# A nanobody against a luciferase-like monooxygenase, mutant by mutant

The target was a luciferase-like monooxygenase from Actinomycetota.

Target sequence: MDFGLVLQTDPPASSVVGLMRRAERNGFRYGWTFDSAVLWQEPFVIYSQILEHTEHLVVGPMVTNPGTRTWEVTASTFATLNDMFGNRTVCGIGRGDSAMRVAGRAPNTLARLGEAIDVIRDLAEGREATVDGKALRIPWIKDGKLPVWMAAYDSAA

Starting nanobody, numbered sequentially rather than by an antibody scheme: QVQLVESGGGLVQPGGSLRLSCAASGFTLFRPSSLAMGWFRQAPGQGLEAVAAISADGSSTYYADSVKGRFTISRDNSKNTLYLQMNSLRAEDTAVYYCAAFLYLPNTGVVAILYWGQGTLVTVSS

All structures and changes in binding were computational predictions, and none was confirmed by measurement.

## 1. G109W

With G109W engineered into the binder, the target was predicted to find it an essentially unchanged partner. Glycine 109, in the binder's CDR3 loop, formed a backbone hydrogen bond with target D2. Tryptophan kept that bond, which needs no particular side chain, and its large ring found nothing new to touch. The starting design remained the reference, the best design so far and the basis for the next mutant.

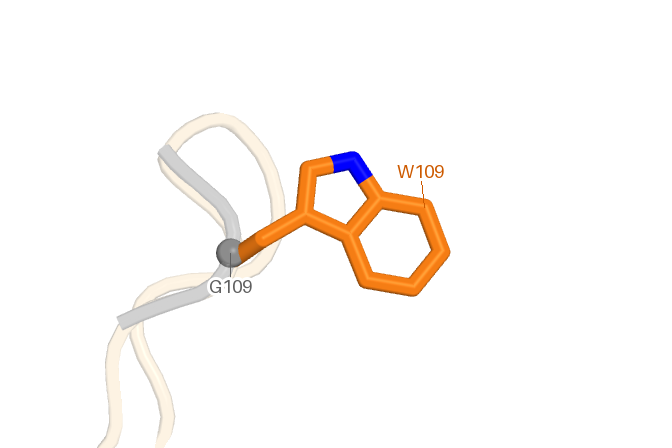
G109W, with the old side chain gray and the new one orange; target residues, blue in close-ups, are too distant to be drawn here. Each close-up shows one of several predicted models, with close polar atoms joined by dashes; the text follows the consensus of the predictions, so the two can differ.

## 2. V110L

Against the target, V110L made for a worse predicted binder and was dropped. This CDR3 valine nestled against target D2 and the aromatic strand residues Y30, W32 and W149. Leucine reached the same partners, and binder I113 even gained target L5, so the contacts alone did not explain the loss. Leucine is longer and branches farther from the backbone, which may have suited this aromatic patch less well.

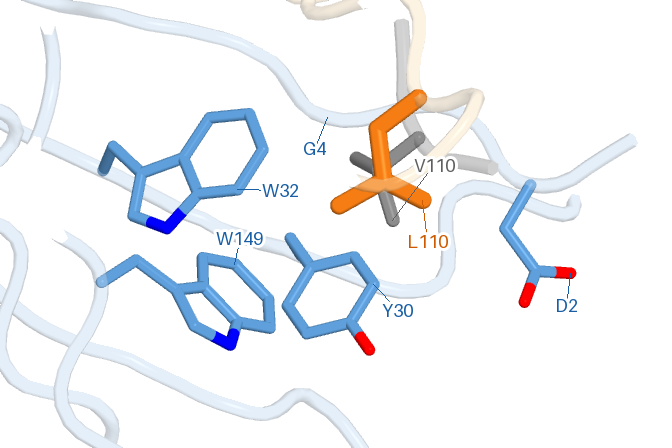
V110L with target D2, G4, Y30, W32 and W149.

## 3. L103W

The L103W mutant was modelled as a better binder than the reference. Leucine at this CDR3 position lay against Y153 in a target loop, while tryptophan kept Y153 and also reached target M62. An indole ring offers a broad, flat face to both aromatic rings and methionine, and that wider coverage probably accounted for the gain. L103W was carried forward into the new reference.

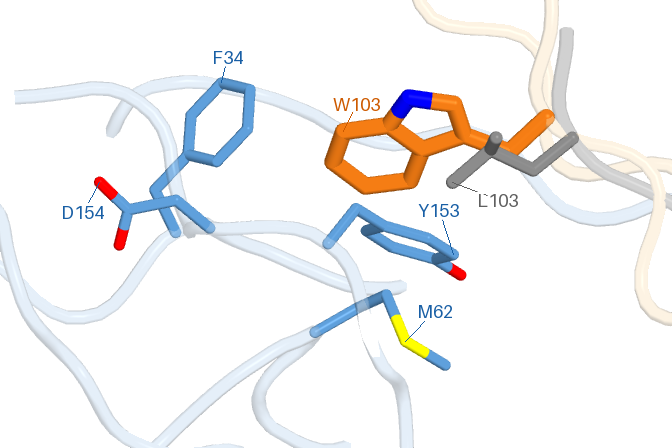
L103W with target F34, M62, Y153 and D154.

## 4. W103F

Under W103F, predicted affinity for the target went down. Phenylalanine still met target Y153 but no longer reached M62. Aromatic character alone therefore seemed insufficient, perhaps because a single ring could not span the surface covered by tryptophan's fused rings. The reference kept W103.

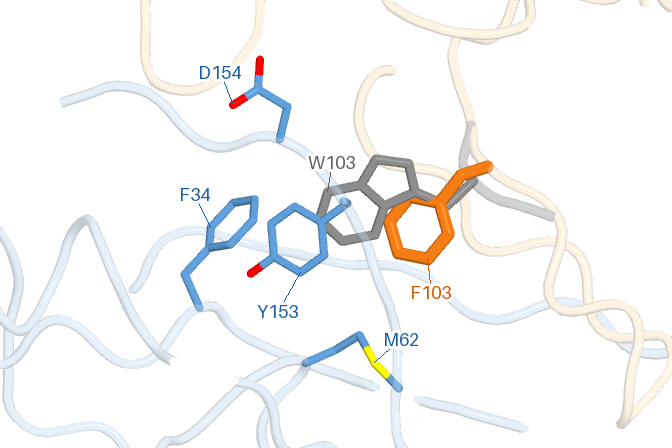
W103F with target F34, M62, Y153 and D154.

## 5. F30H

With F30H built in, the target was expected to find the binder about as tight a partner as the reference. Binder F30, in CDR1, had rested on target F34 and A156, whereas the more polar histidine made no lasting contact. Those interactions apparently contributed little, a reminder that touching the target does not make a residue important. The mutation was not kept.

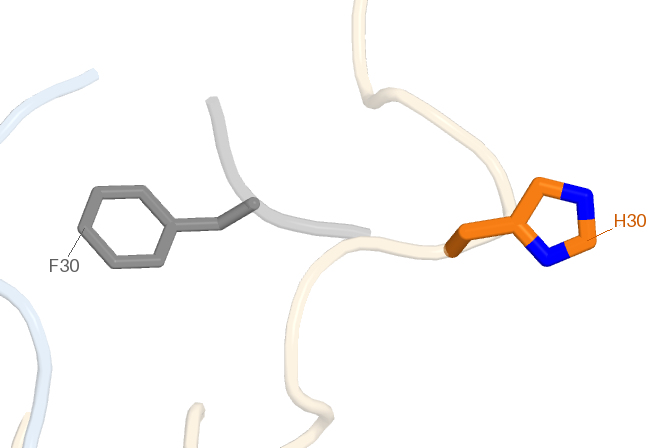
F30H, with the old binder laid onto the new pose and no target residue near enough to draw.

## 6. W103Y

W103Y made for a worse binder in the predictions, so tryptophan stayed. Like phenylalanine, tyrosine retained target Y153 and gave up M62. Elsewhere, binder F30 lost contact with target F34. Adding a hydroxyl to a single ring did not appear to replace the breadth of the indole.

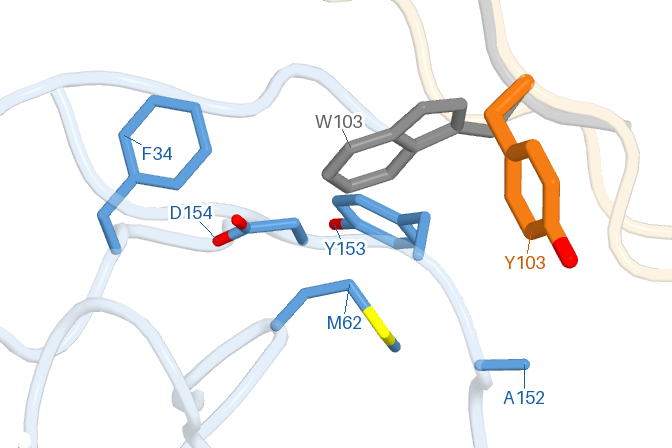
W103Y with target F34, M62, A152, Y153 and D154.

## 7. L29K

The L29K mutant was computed to be about as good a binder as the reference, which stayed as it was. Leucine in CDR1 had touched target W40, while lysine instead met A157 at the end of the target chain. Changing both charge and partner with so little effect suggested that this position was not an anchor.

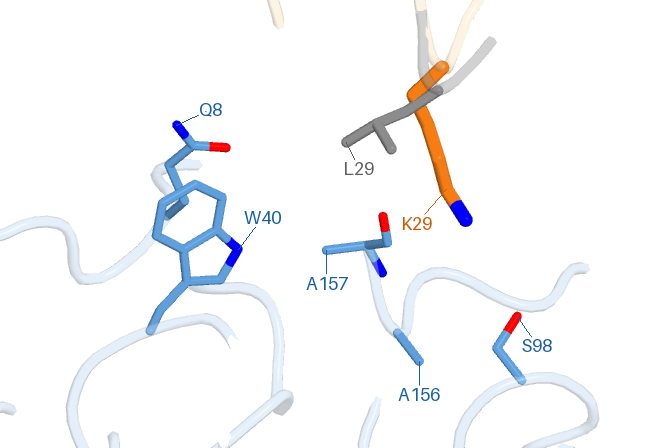
L29K with target Q8, W40, S98, A156 and A157.

## 8. V111F

Under V111F, modelled affinity held steady. Binder V111, in CDR3, lay against target M1 and F3 while its backbone hydrogen-bonded to those of target D2 and G4, much as neighbouring strands pair in a sheet. Phenylalanine preserved all of this. There seemed to be room for a ring but no reward for it, and valine was retained.

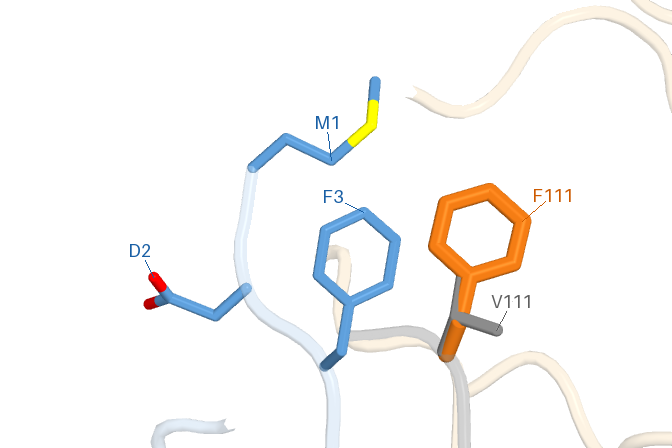
V111F with target M1, D2 and F3.

## 9. V111N

Once V111N was introduced, the target was predicted to find the binder a looser partner. Asparagine kept the backbone bonds to target D2 and G4 and still touched M1 and F3, although binder framework residue L48 lost its contact with target F3. A polar amide between these greasy side chains may have given up water without gaining hydrogen bonds in return. The mutation was discarded.

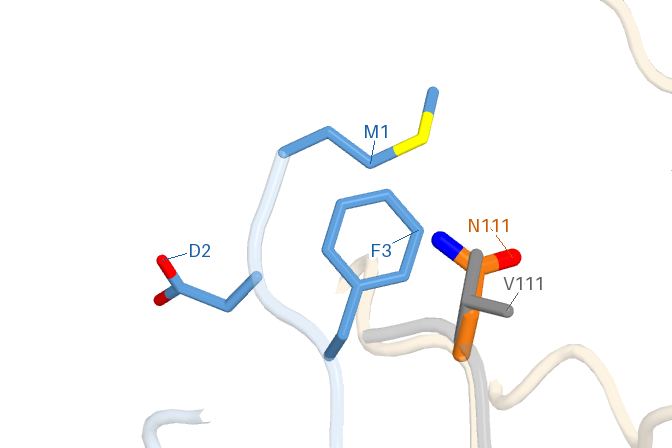
V111N with target M1, D2 and F3.

## 10. W103D

Against the target, W103D made for a worse computed binder. Aspartate stayed beside target Y153 but lost M62. Binder L29, F30 and L105 picked up target F34, Y153 and M62, respectively, without making up the difference. A small, charged group is a poor match for a largely nonpolar surface, and the results for leucine, phenylalanine and tyrosine likewise pointed to a need for tryptophan's size. W103 remained.

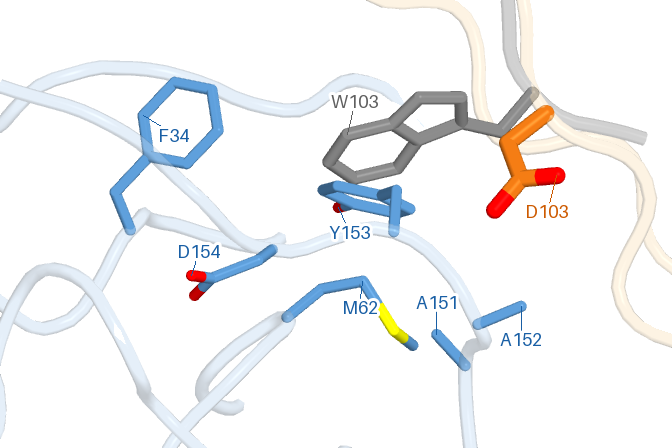
W103D with target F34, M62, A151, A152, Y153 and D154.

## 11. A36K

The A36K mutant was predicted to be a better binder than the reference. Neither alanine nor lysine at this CDR1 position made a persistent contact with the target, and binder F30 lost its contact with target F34, so the contacts did not explain the gain. An indirect effect on loop shape or overall charge was possible. A36K joined L103W in the reference.

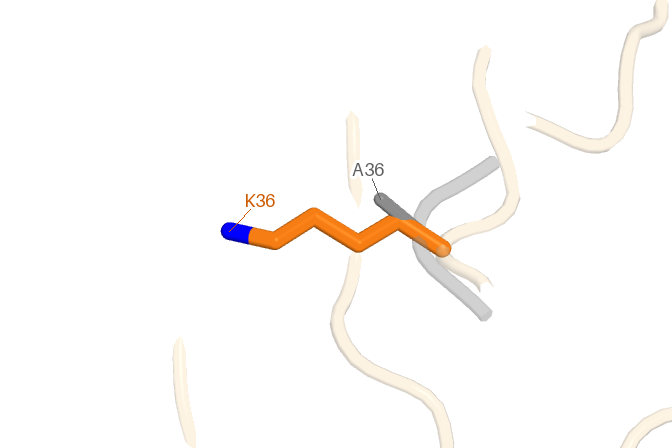
A36K, with no target residue near enough to draw.

## 12. G109N

Under G109N, computed affinity went up. In the current reference, binder G109 only grazed target M1 and D2. Asparagine settled against M1 and formed the backbone hydrogen bond to D2 that the starting design had shown. A modest side chain may have steadied this end of the pairing through M1, a contact tryptophan had not made, though tryptophan was tried in an earlier background. G109N was carried forward with A36K and L103W.

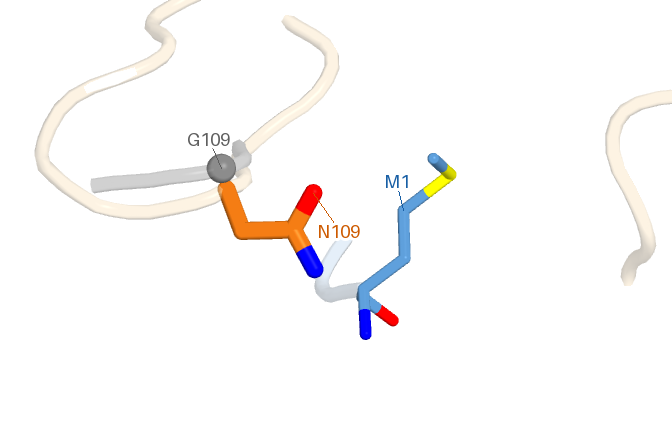
G109N with target M1.

## 13. F30S

With F30S engineered in, the target was expected to find the binder a largely unchanged partner. By this stage binder F30 had no stable hold on the target, and serine made none either. Replacing the ring with a small polar group thus seemed to remove nothing the interface used. The reference was left alone.

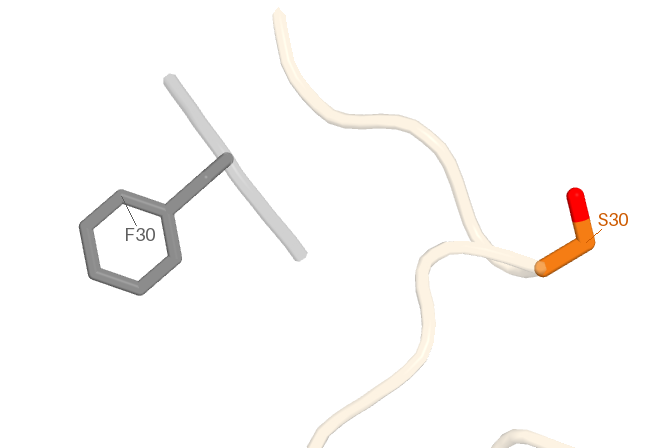
F30S, with the old binder laid onto the new pose and no target residue close enough to show.

## 14. F30M

F30M made for an essentially unchanged binder in the model and was not adopted. Methionine is flexible and hydrophobic, but like the phenylalanine it replaced, it found no consistent partner on the target. Together with histidine and serine, it suggested that binder position 30 tolerated very different chemistries.

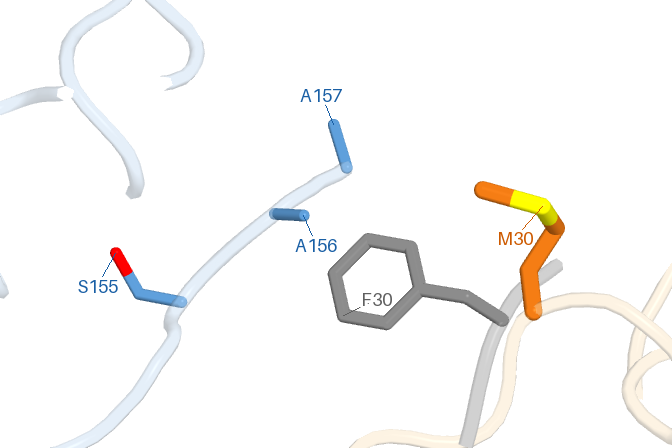
F30M with target S155, A156 and A157.

## 15. V110T

The V110T mutant was predicted to bind about as well as the reference. Threonine kept valine's contacts with target D2, Y30 and W32 but lost W149. It has nearly the shape of valine, including the branch at the beta carbon that favors an extended backbone. Since polar threonine was tolerated and hydrophobic leucine was not, compact shape probably mattered more here than greasiness. Valine stayed in the reference.

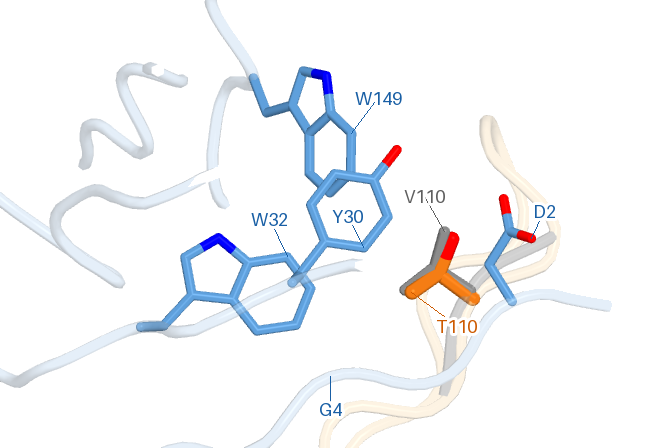
V110T with target D2, G4, Y30, W32 and W149.

## 16. L29I

Under L29I, expected affinity stayed about level. Binder L29 no longer had a regular contact with the target, and isoleucine did not create one. Moving a side-chain branch presumably mattered little where there was no target surface to fit. The mutation was not retained.

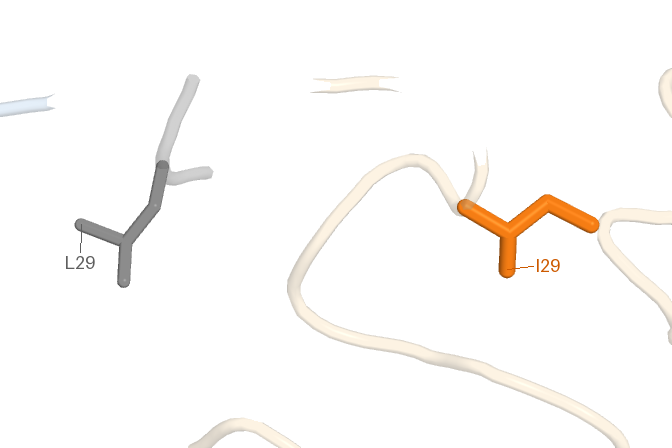
L29I, with the old binder laid onto the new pose and no target residue within drawing distance.

## 17. V111L

With V111L in place, the target was predicted to find the binder a looser partner, so valine was kept. Leucine preserved the contacts with target M1 and F3 and the backbone bonds to D2 and G4, leaving no visible cause for the decline. Hydrophobicity was apparently not enough, and bulk alone could not be blamed because phenylalanine had been tolerated earlier. One possibility was that valine and phenylalanine suit a strand conformation better than leucine or asparagine.

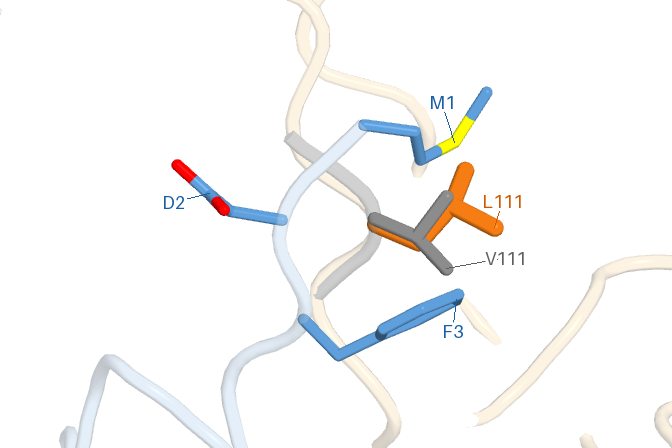
V111L with target M1, D2 and F3.

## 18. Y104T

Against the target, Y104T made for a worse modelled binder and was set aside. This CDR3 tyrosine only brushed target M1, and threonine had no sustained contact. However, binder T108 also lost its contact with target W149. The tyrosine may therefore have supported the loop's shape, helping other residues reach the target.

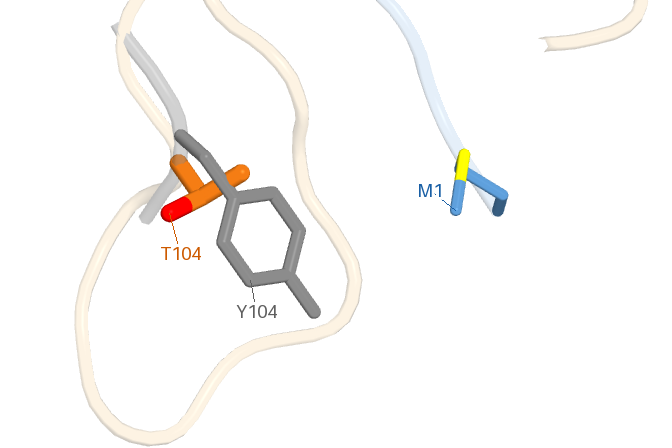
Y104T with target M1.

## The resulting design and what the target wants

The best design carried A36K, L103W and G109N. It was predicted to be a far better binder than the start, and its interface was modelled with confidence.

Final sequence: QVQLVESGGGLVQPGGSLRLSCAASGFTLFRPSSLKMGWFRQAPGQGLEAVAAISADGSSTYYADSVKGRFTISRDNSKNTLYLQMNSLRAEDTAVYYCAAFWYLPNTNVVAILYWGQGTLVTVSS

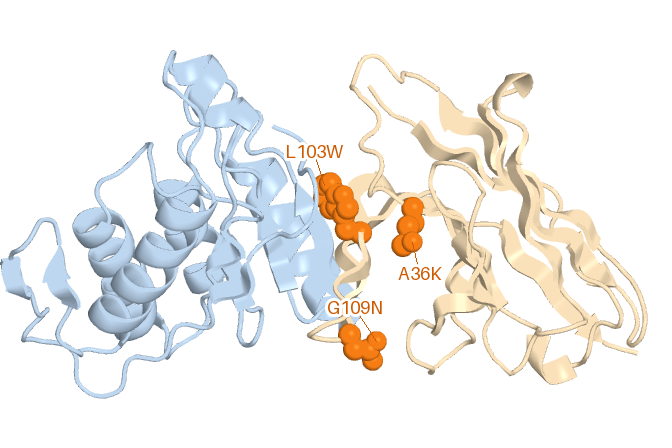
The whole final complex, with the target pale blue, the binder pale orange and the side chains that differ from the start as orange spheres.

The predictions favored a CDR3 that paired like a strand with the start of the target chain. Backbone hydrogen bonds joined binder N109 to target D2, binder V111 to target D2 and G4, and binder I113 to target G4 and V6. Nonpolar contacts surrounded this pairing: binder A112 met target W32, binder L114 met target V6 and F34, and binder framework residues F40 and L48 covered target F3.

At binder position 103, the predictions preferred tryptophan to every smaller residue tried. In the final model it lay against target V6, F34, Y153 and S155, while binder L105 covered target M62 and W149, so its advantage probably came from broad coverage more than from M62 in particular. The other favored binder choices were asparagine at 109, a compact beta-branched residue at 110, valine or phenylalanine at 111, tyrosine at 104 and, for unclear reasons, lysine at 36.

The predictions argued against shrinking binder W103, placing leucine at 110 or 111, placing asparagine at 111, or trading Y104 for threonine. Binder positions 29 and 30 accepted every substitution tried but offered no predicted gain.